Target: carboxypeptidase regulatory-like domain-containing protein from Planctomycetota, possibly a single domain of it: MSFKTYPTKVTITQKGQPLADASVTLHPLDPNGRGAQGKTDASGVAVMKSFGEGGAMAEGAMPGKYKVLVSKVLVPAGATATEGSDYDAAQSASADPYASAPKPLLPPKYNSWQQTPFECEVKESGPNEFTFDIPE

Starting minibinder: SIKMMQATTIYLIDRTVTQIVDLFDRADANKGRFTDDEAREDMRLQRLLKELWIKEDKLIEADQ

All structures and binding outcomes here were predicted by computer, and none was measured.

In the first round, A27->F + F34->Y + I60->W was predicted to be highly damaging. The binder's loop residue F34 had nestled against target F51, G55, A56 and M57, with a backbone hydrogen bond to G55; tyrosine kept only M57. F27 lost alanine's contact with target M57, while W60 settled against target Q115. The loop's grip may have been too snug for extra bulk, though no mutation was tested alone. The starting design remained the parent.

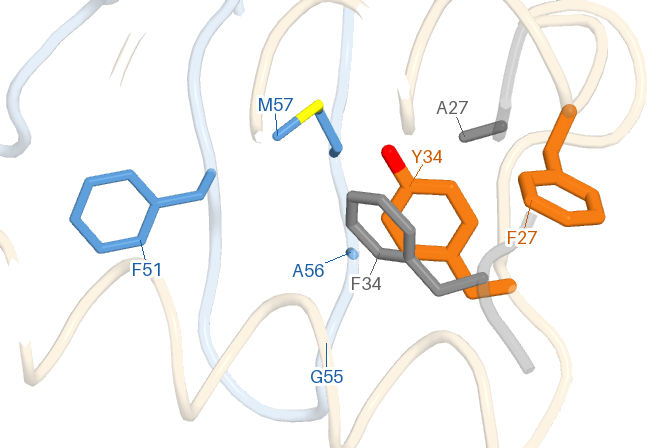
F34->Y and A27->F near target F51, G55, A56 and M57, with old side chains gray, new ones orange and target residues blue. Throughout, dashed lines are the polar contacts of just the one model drawn; the discussion ignores those that don't recur across predictions.

Round 2 tried D14->Q + I20->V + D25->N, and the prediction was severely damaging. The variant could not be placed reliably on the target, so only the old contacts offered clues. In the binder's first helix, D14 had hydrogen-bonded to target S23 and S71, I20 had rested on target Q37, and D25 had only grazed target K49. Losing the short, charged hydrogen-bond acceptor at position 14 was a plausible cause.

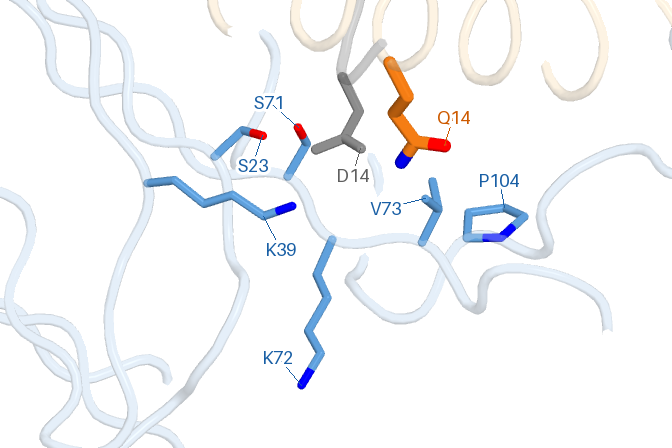
D14->Q among target S23, K39, S71 and V73.

F24->L + D25->E + L49->Y, in round 3, was also predicted to be highly damaging, and again its placement was uncertain. Binder F24 had lain against target K49, S50 and M57, whereas binder D25 and L49 had been marginal. Leucine may have been a poor substitute for that broad ring, although the other mutations could have contributed.

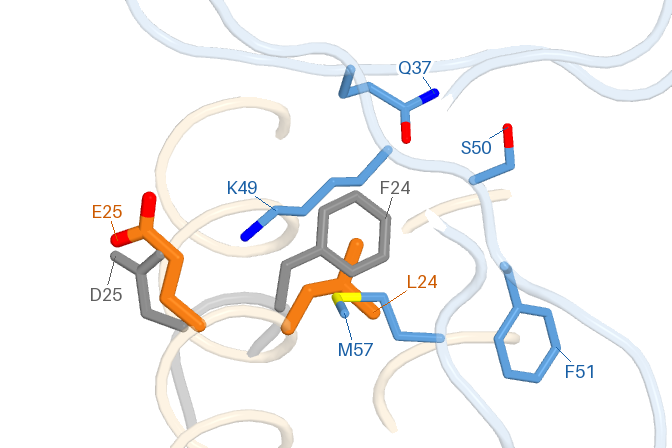
F24->L and D25->E, overlaid on the parent's pose, near target K49, S50 and M57.

Round 4 made the single mutation W53->Y, which was predicted to be strongly advantageous. From the binder's second helix, tryptophan had covered target T25, H27 and L69. Tyrosine kept T25 and L69 and added a hydrogen bond to T25. Nearby, binder D57 gained a hydrogen bond to the backbone of target W113, and binder I60 reached target P108. The smaller ring probably let this helix seat better. The variant became the parent.

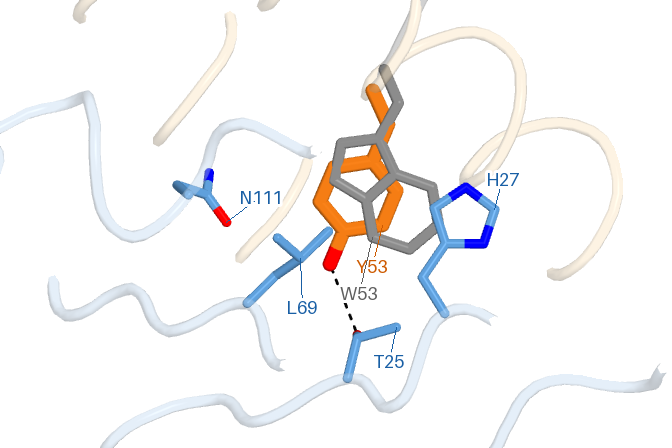
W53->Y beside target T25, H27, L69 and N111.

For F24->W + D42->E + D57->A in round 5, the predicted effect was very damaging. W24 held target K49 and M57 but traded S50 for Q37, and E42 only skimmed target F51, where aspartate had rested. Alanine at binder position 57 still touched target W113 but gave up the hydrogen bonds to its backbone and to S112, along with the Q114 contact. With several sites disturbed, the cause could not be assigned.

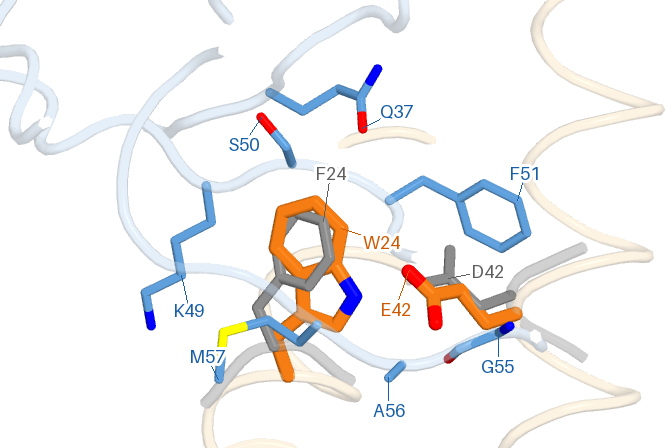
F24->W and D42->E near target Q37, K49, S50, F51 and M57.

Round 6 combined Y11->I + D14->W + A39->Y and was predicted to be severely damaging. Binder D14 had formed a hydrogen bond with target S23 and a salt bridge with target K39; tryptophan made neither, lying against target V73 and P102. I11 lost tyrosine's hold on target V73, V75 and P102, and Y39 lost alanine's contact with target F51. As in round 2, removing the aspartate was a reasonable but unproven explanation.

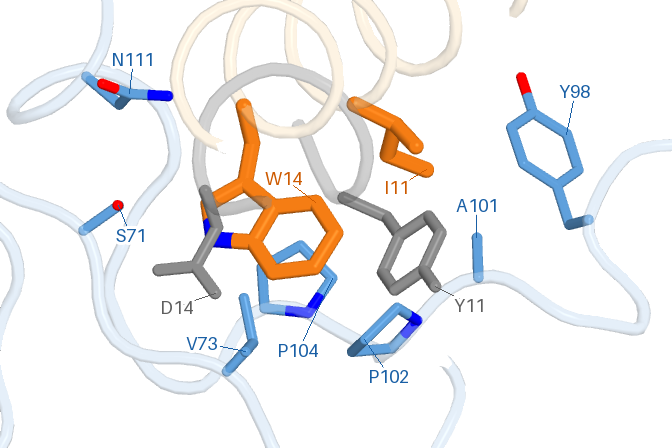
D14->W and Y11->I near target S71, V73, P102 and P104.

D57->E, alone in round 7, was predicted to be tolerated, with no real change. Glutamate preserved the hydrogen bonds to target S112 and the W113 backbone and added one to Q114, while binder I60 slipped off target P108. The site evidently had room for a longer acid without rewarding it, and the parent was kept.

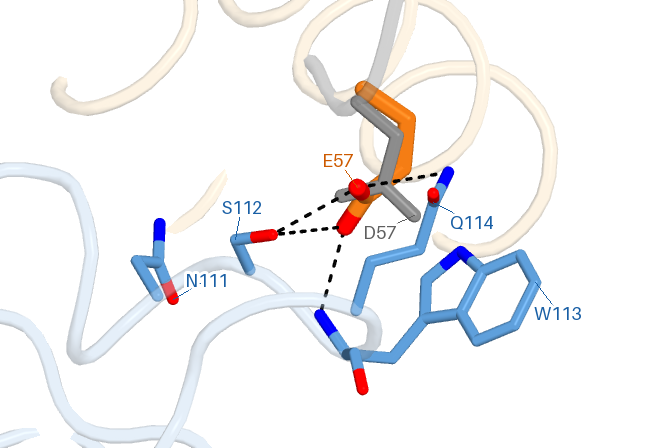
D57->E beside target S112, W113 and Q114.

In round 8, D28->E + G32->N + D42->M was predicted to be advantageous. Binder E28 retained the salt bridge to target K49, though it still sat near the like-charged target E59. N32 kept glycine's backbone hydrogen bond to target M57 and also leaned against that residue. M42 replaced a charge with a flexible, nonpolar side chain against target F51, which binder F24 now reached too. Better burial of F51 and M57 may have explained the gain. All three mutations were carried into the new parent.

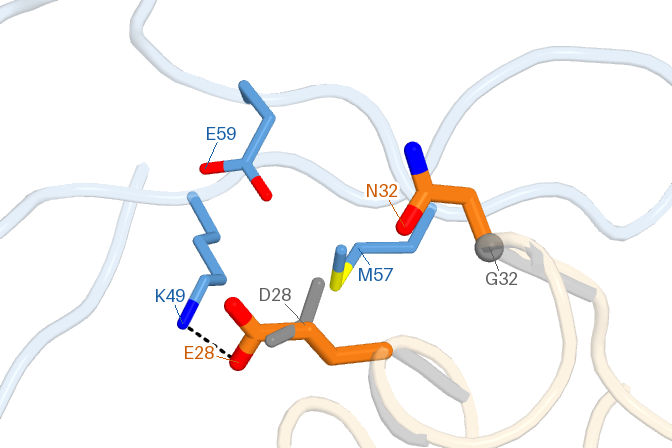
D28->E and G32->N near target K49, M57 and E59.

Round 9, Y11->H + E28->D + F34->W, came out as damaging in the prediction. H11 touched target P102 as tyrosine had. The shorter D28 kept its salt bridge to target K49 but left M57, and W34 exchanged target A56 for G55 while holding F51 and M57. Thinner coverage of M57 or a poorer fit of the larger loop ring could have been responsible.

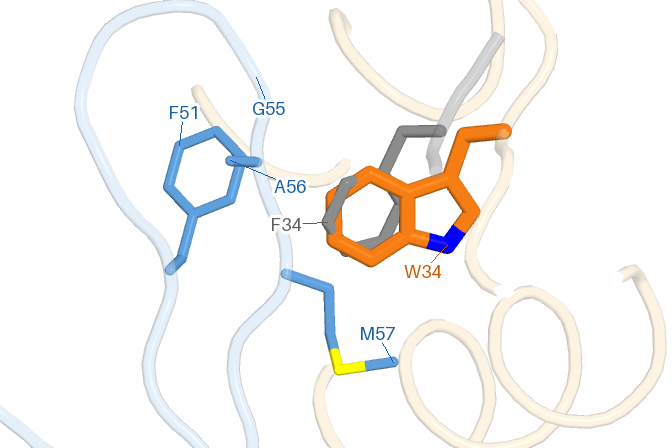
F34->W against target F51, G55, A56 and M57.

The prediction for round 10, V17->I + R33->M, was that it would be tolerated. Binder I17 stayed on target S23 but lost Q37. In the loop, M33 found target G55 and A56, where arginine had made no lasting contact, while binder F24 left target F51. Gains and losses may have cancelled, and neither mutation was retained.

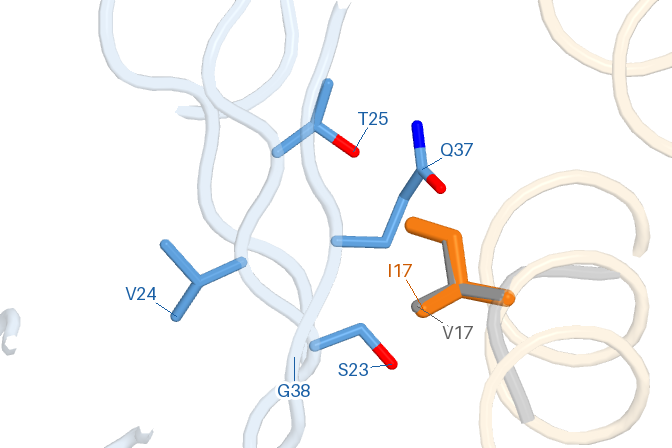
V17->I near target S23, T25 and Q37.

Round 11 paired I10->L + E56->K and was predicted to be damaging. Binder I10 had spanned target P104 and P108; leucine kept P104 but swapped P108 for V73 and N111, and binder I13 lost target N111. Lysine at binder position 56, like glutamate, only brushed target P108 and N111. Isoleucine's shape may have suited the prolines better, but the contacts could not exclude a cost from the charge reversal.

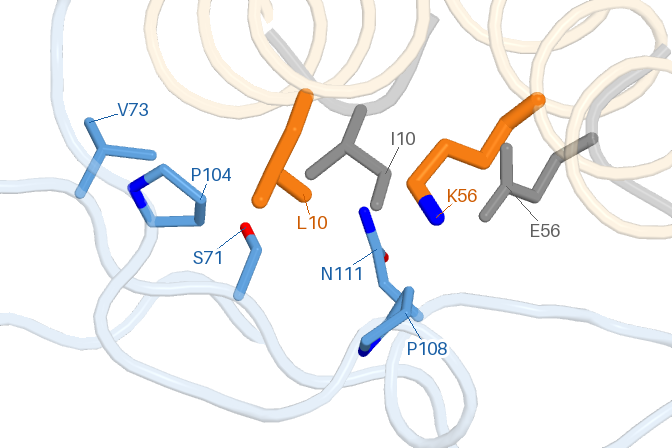
I10->L and E56->K near target V73, P104, P108 and N111.

With I20->T + V21->L + E61->P, round 12 was predicted to be highly damaging. T20 largely withdrew from target Q37, while the larger L21 added Q37 to valine's contacts with target G38 and K39. P61 lost glutamate's hydrogen bond to target Q114, and binder D14 lost its salt bridge to target K39. The first helix may have shifted on the target's strands, and proline could have frayed the end of the second.

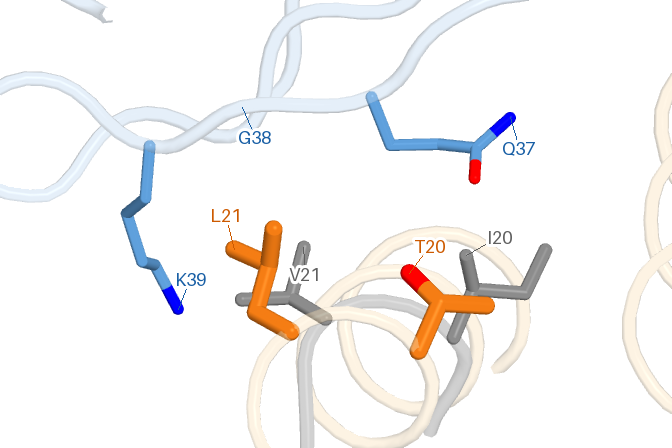
V21->L and I20->T over target Q37, G38 and K39.

Round 13 introduced Y11->V + E56->L, a pair predicted to be advantageous. Binder Y11 had touched only target P102 in this parent, whereas valine fitted among V73, P102 and P104. L56 made firm contact with target N111, which glutamate had merely approached. Binder D14 regained its hydrogen bond to target S71, although binder E61 lost its bond to target Q114. Closer nonpolar packing probably helped, with the credit unresolved between the mutations. This became the parent.

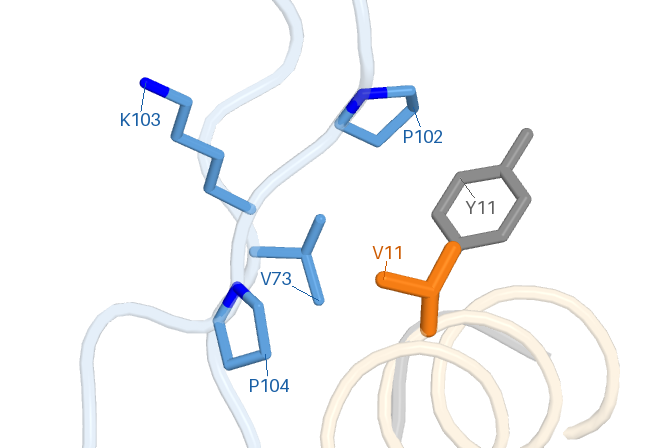
Y11->V among target V73, P102 and P104.

In round 14, D57->Q was predicted to be tolerated, leaving the parent in place. Glutamine kept the hydrogen bond to target S112 and exchanged the one to the W113 backbone for one to Q114. Binder Y53 and I54 also came against target W113. A negative charge thus appeared unnecessary at position 57.

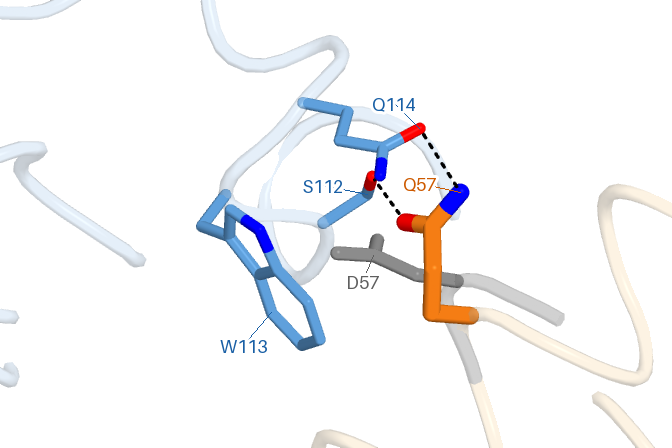
D57->Q beside target S112, W113 and Q114.

Y53->H, the mutation in round 15, was likewise predicted to be tolerated and was not adopted. Histidine stayed on target L69 and reached W113, but lost H27 and T25, including the hydrogen bond. That it matched tyrosine anyway suggested that the gain in round 4 owed more to a smaller ring than to that particular bond.

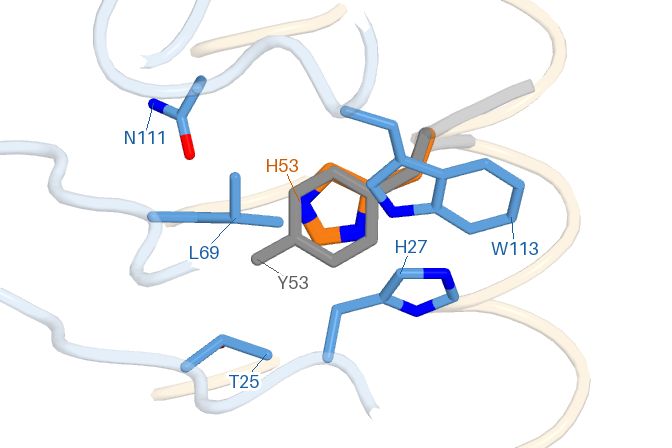
Y53->H near target T25, H27, L69 and W113.

Round 16 tested R33->K + A39->Q, predicted to be tolerated with no net benefit. Both binder residues had been on the fringe of the interface. K33 drifted clear of the target and Q39 met target G55, while binder F34 lost its contact and backbone hydrogen bond with G55. These positions seemed to contribute little, and the parent stood.

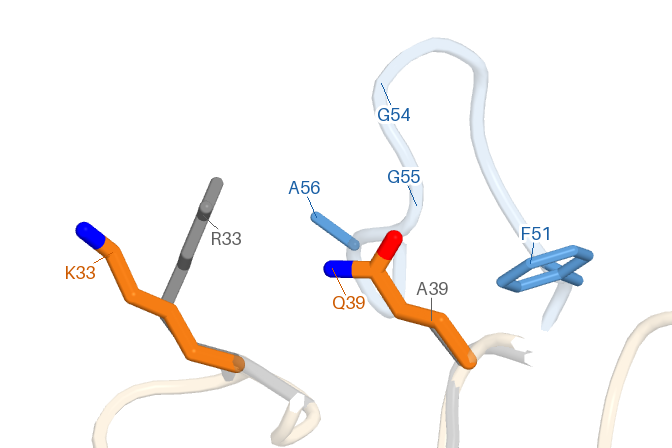
A39->Q and R33->K near target F51, G54, G55 and A56.

V17->I + D57->V, in round 17, was predicted to be tolerated as well, so the parent was unchanged. Binder I17 again kept target S23 and lost Q37. V57 gave up aspartate's hydrogen bonds but lay against target S112, W113 and Q114. Packing could apparently stand in for polar contacts here, given a side chain large enough to cover the site.

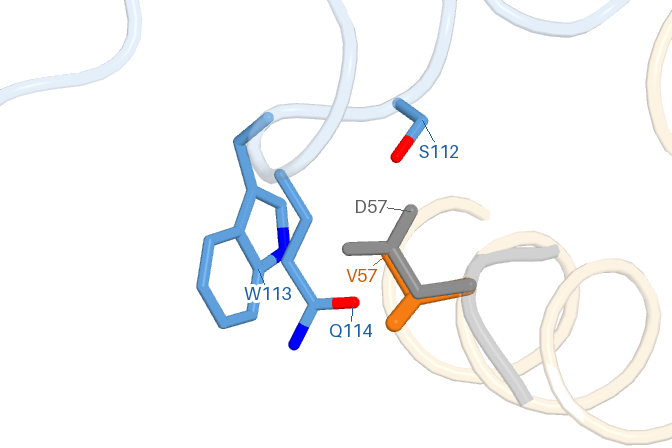
D57->V against target S112, W113 and Q114.

In round 18, the predicted effect of V17->Q + E28->W + D57->N was damaging. Binder Q17 left target Q37 and formed hydrogen bonds to T25 and S71, while N57 kept its bond to target S112 but lost Q114 and the W113 backbone bond. W28 surrendered the salt bridge to target K49, which binder D25 took over. Binder D14 lost its salt bridge to target K39, and binder N32 its backbone bond to target M57. The new polar contacts seemingly did not repay these losses.

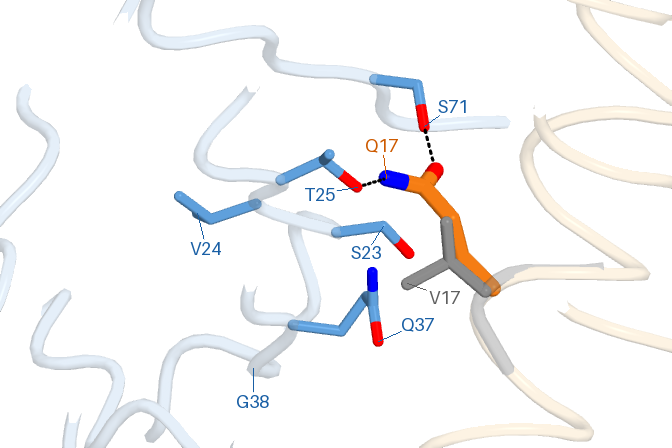
V17->Q near target S23, T25, Q37 and S71.

The best design was the parent from round 13, carrying Y11->V + D28->E + G32->N + D42->M + W53->Y + E56->L. It had a confidently modelled interface, and its predicted binding was far better than that of the starting design.

Final sequence: SIKMMQATTIVLIDRTVTQIVDLFDRAEANKNRFTDDEAREMMRLQRLLKELYIKLDKLIEADQ

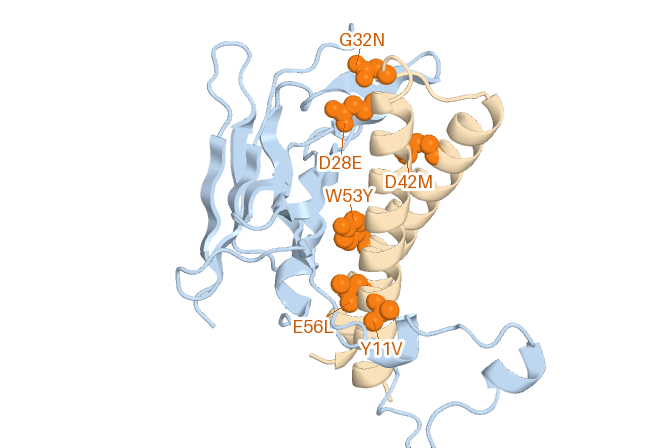
The final complex, with the target pale blue, the binder pale orange and side chains that differ from the start as orange spheres.

On the binder's first helix, the predictions favored I10 and a compact V11 against the target's V73 and prolines, and aspartate at position 14 facing target S23, S71 and K39. They also favored aliphatic side chains at binder positions 17, 20 and 21, over target S23 and Q37 to K39. Around target F51 and M57, the preferred binder residues were phenylalanines at 24 and 34, N32 and M42, with E28 pairing with target K49. Most of these preferences came from grouped mutations and remained inferences.

On the second helix, the clearest predicted preference was for a ring smaller than tryptophan at position 53, either tyrosine or histidine, over target L69. Leucine at 56 appeared to suit target N111. Position 57 accepted aspartate, glutamate, glutamine or valine against target S112 to Q114, and binder positions 33 and 39 offered little to gain. The predictions argued against combinations that replaced binder D14, resized F24 or F34, made positions 17 or 20 polar, or added large rings at 27, 28 or 39.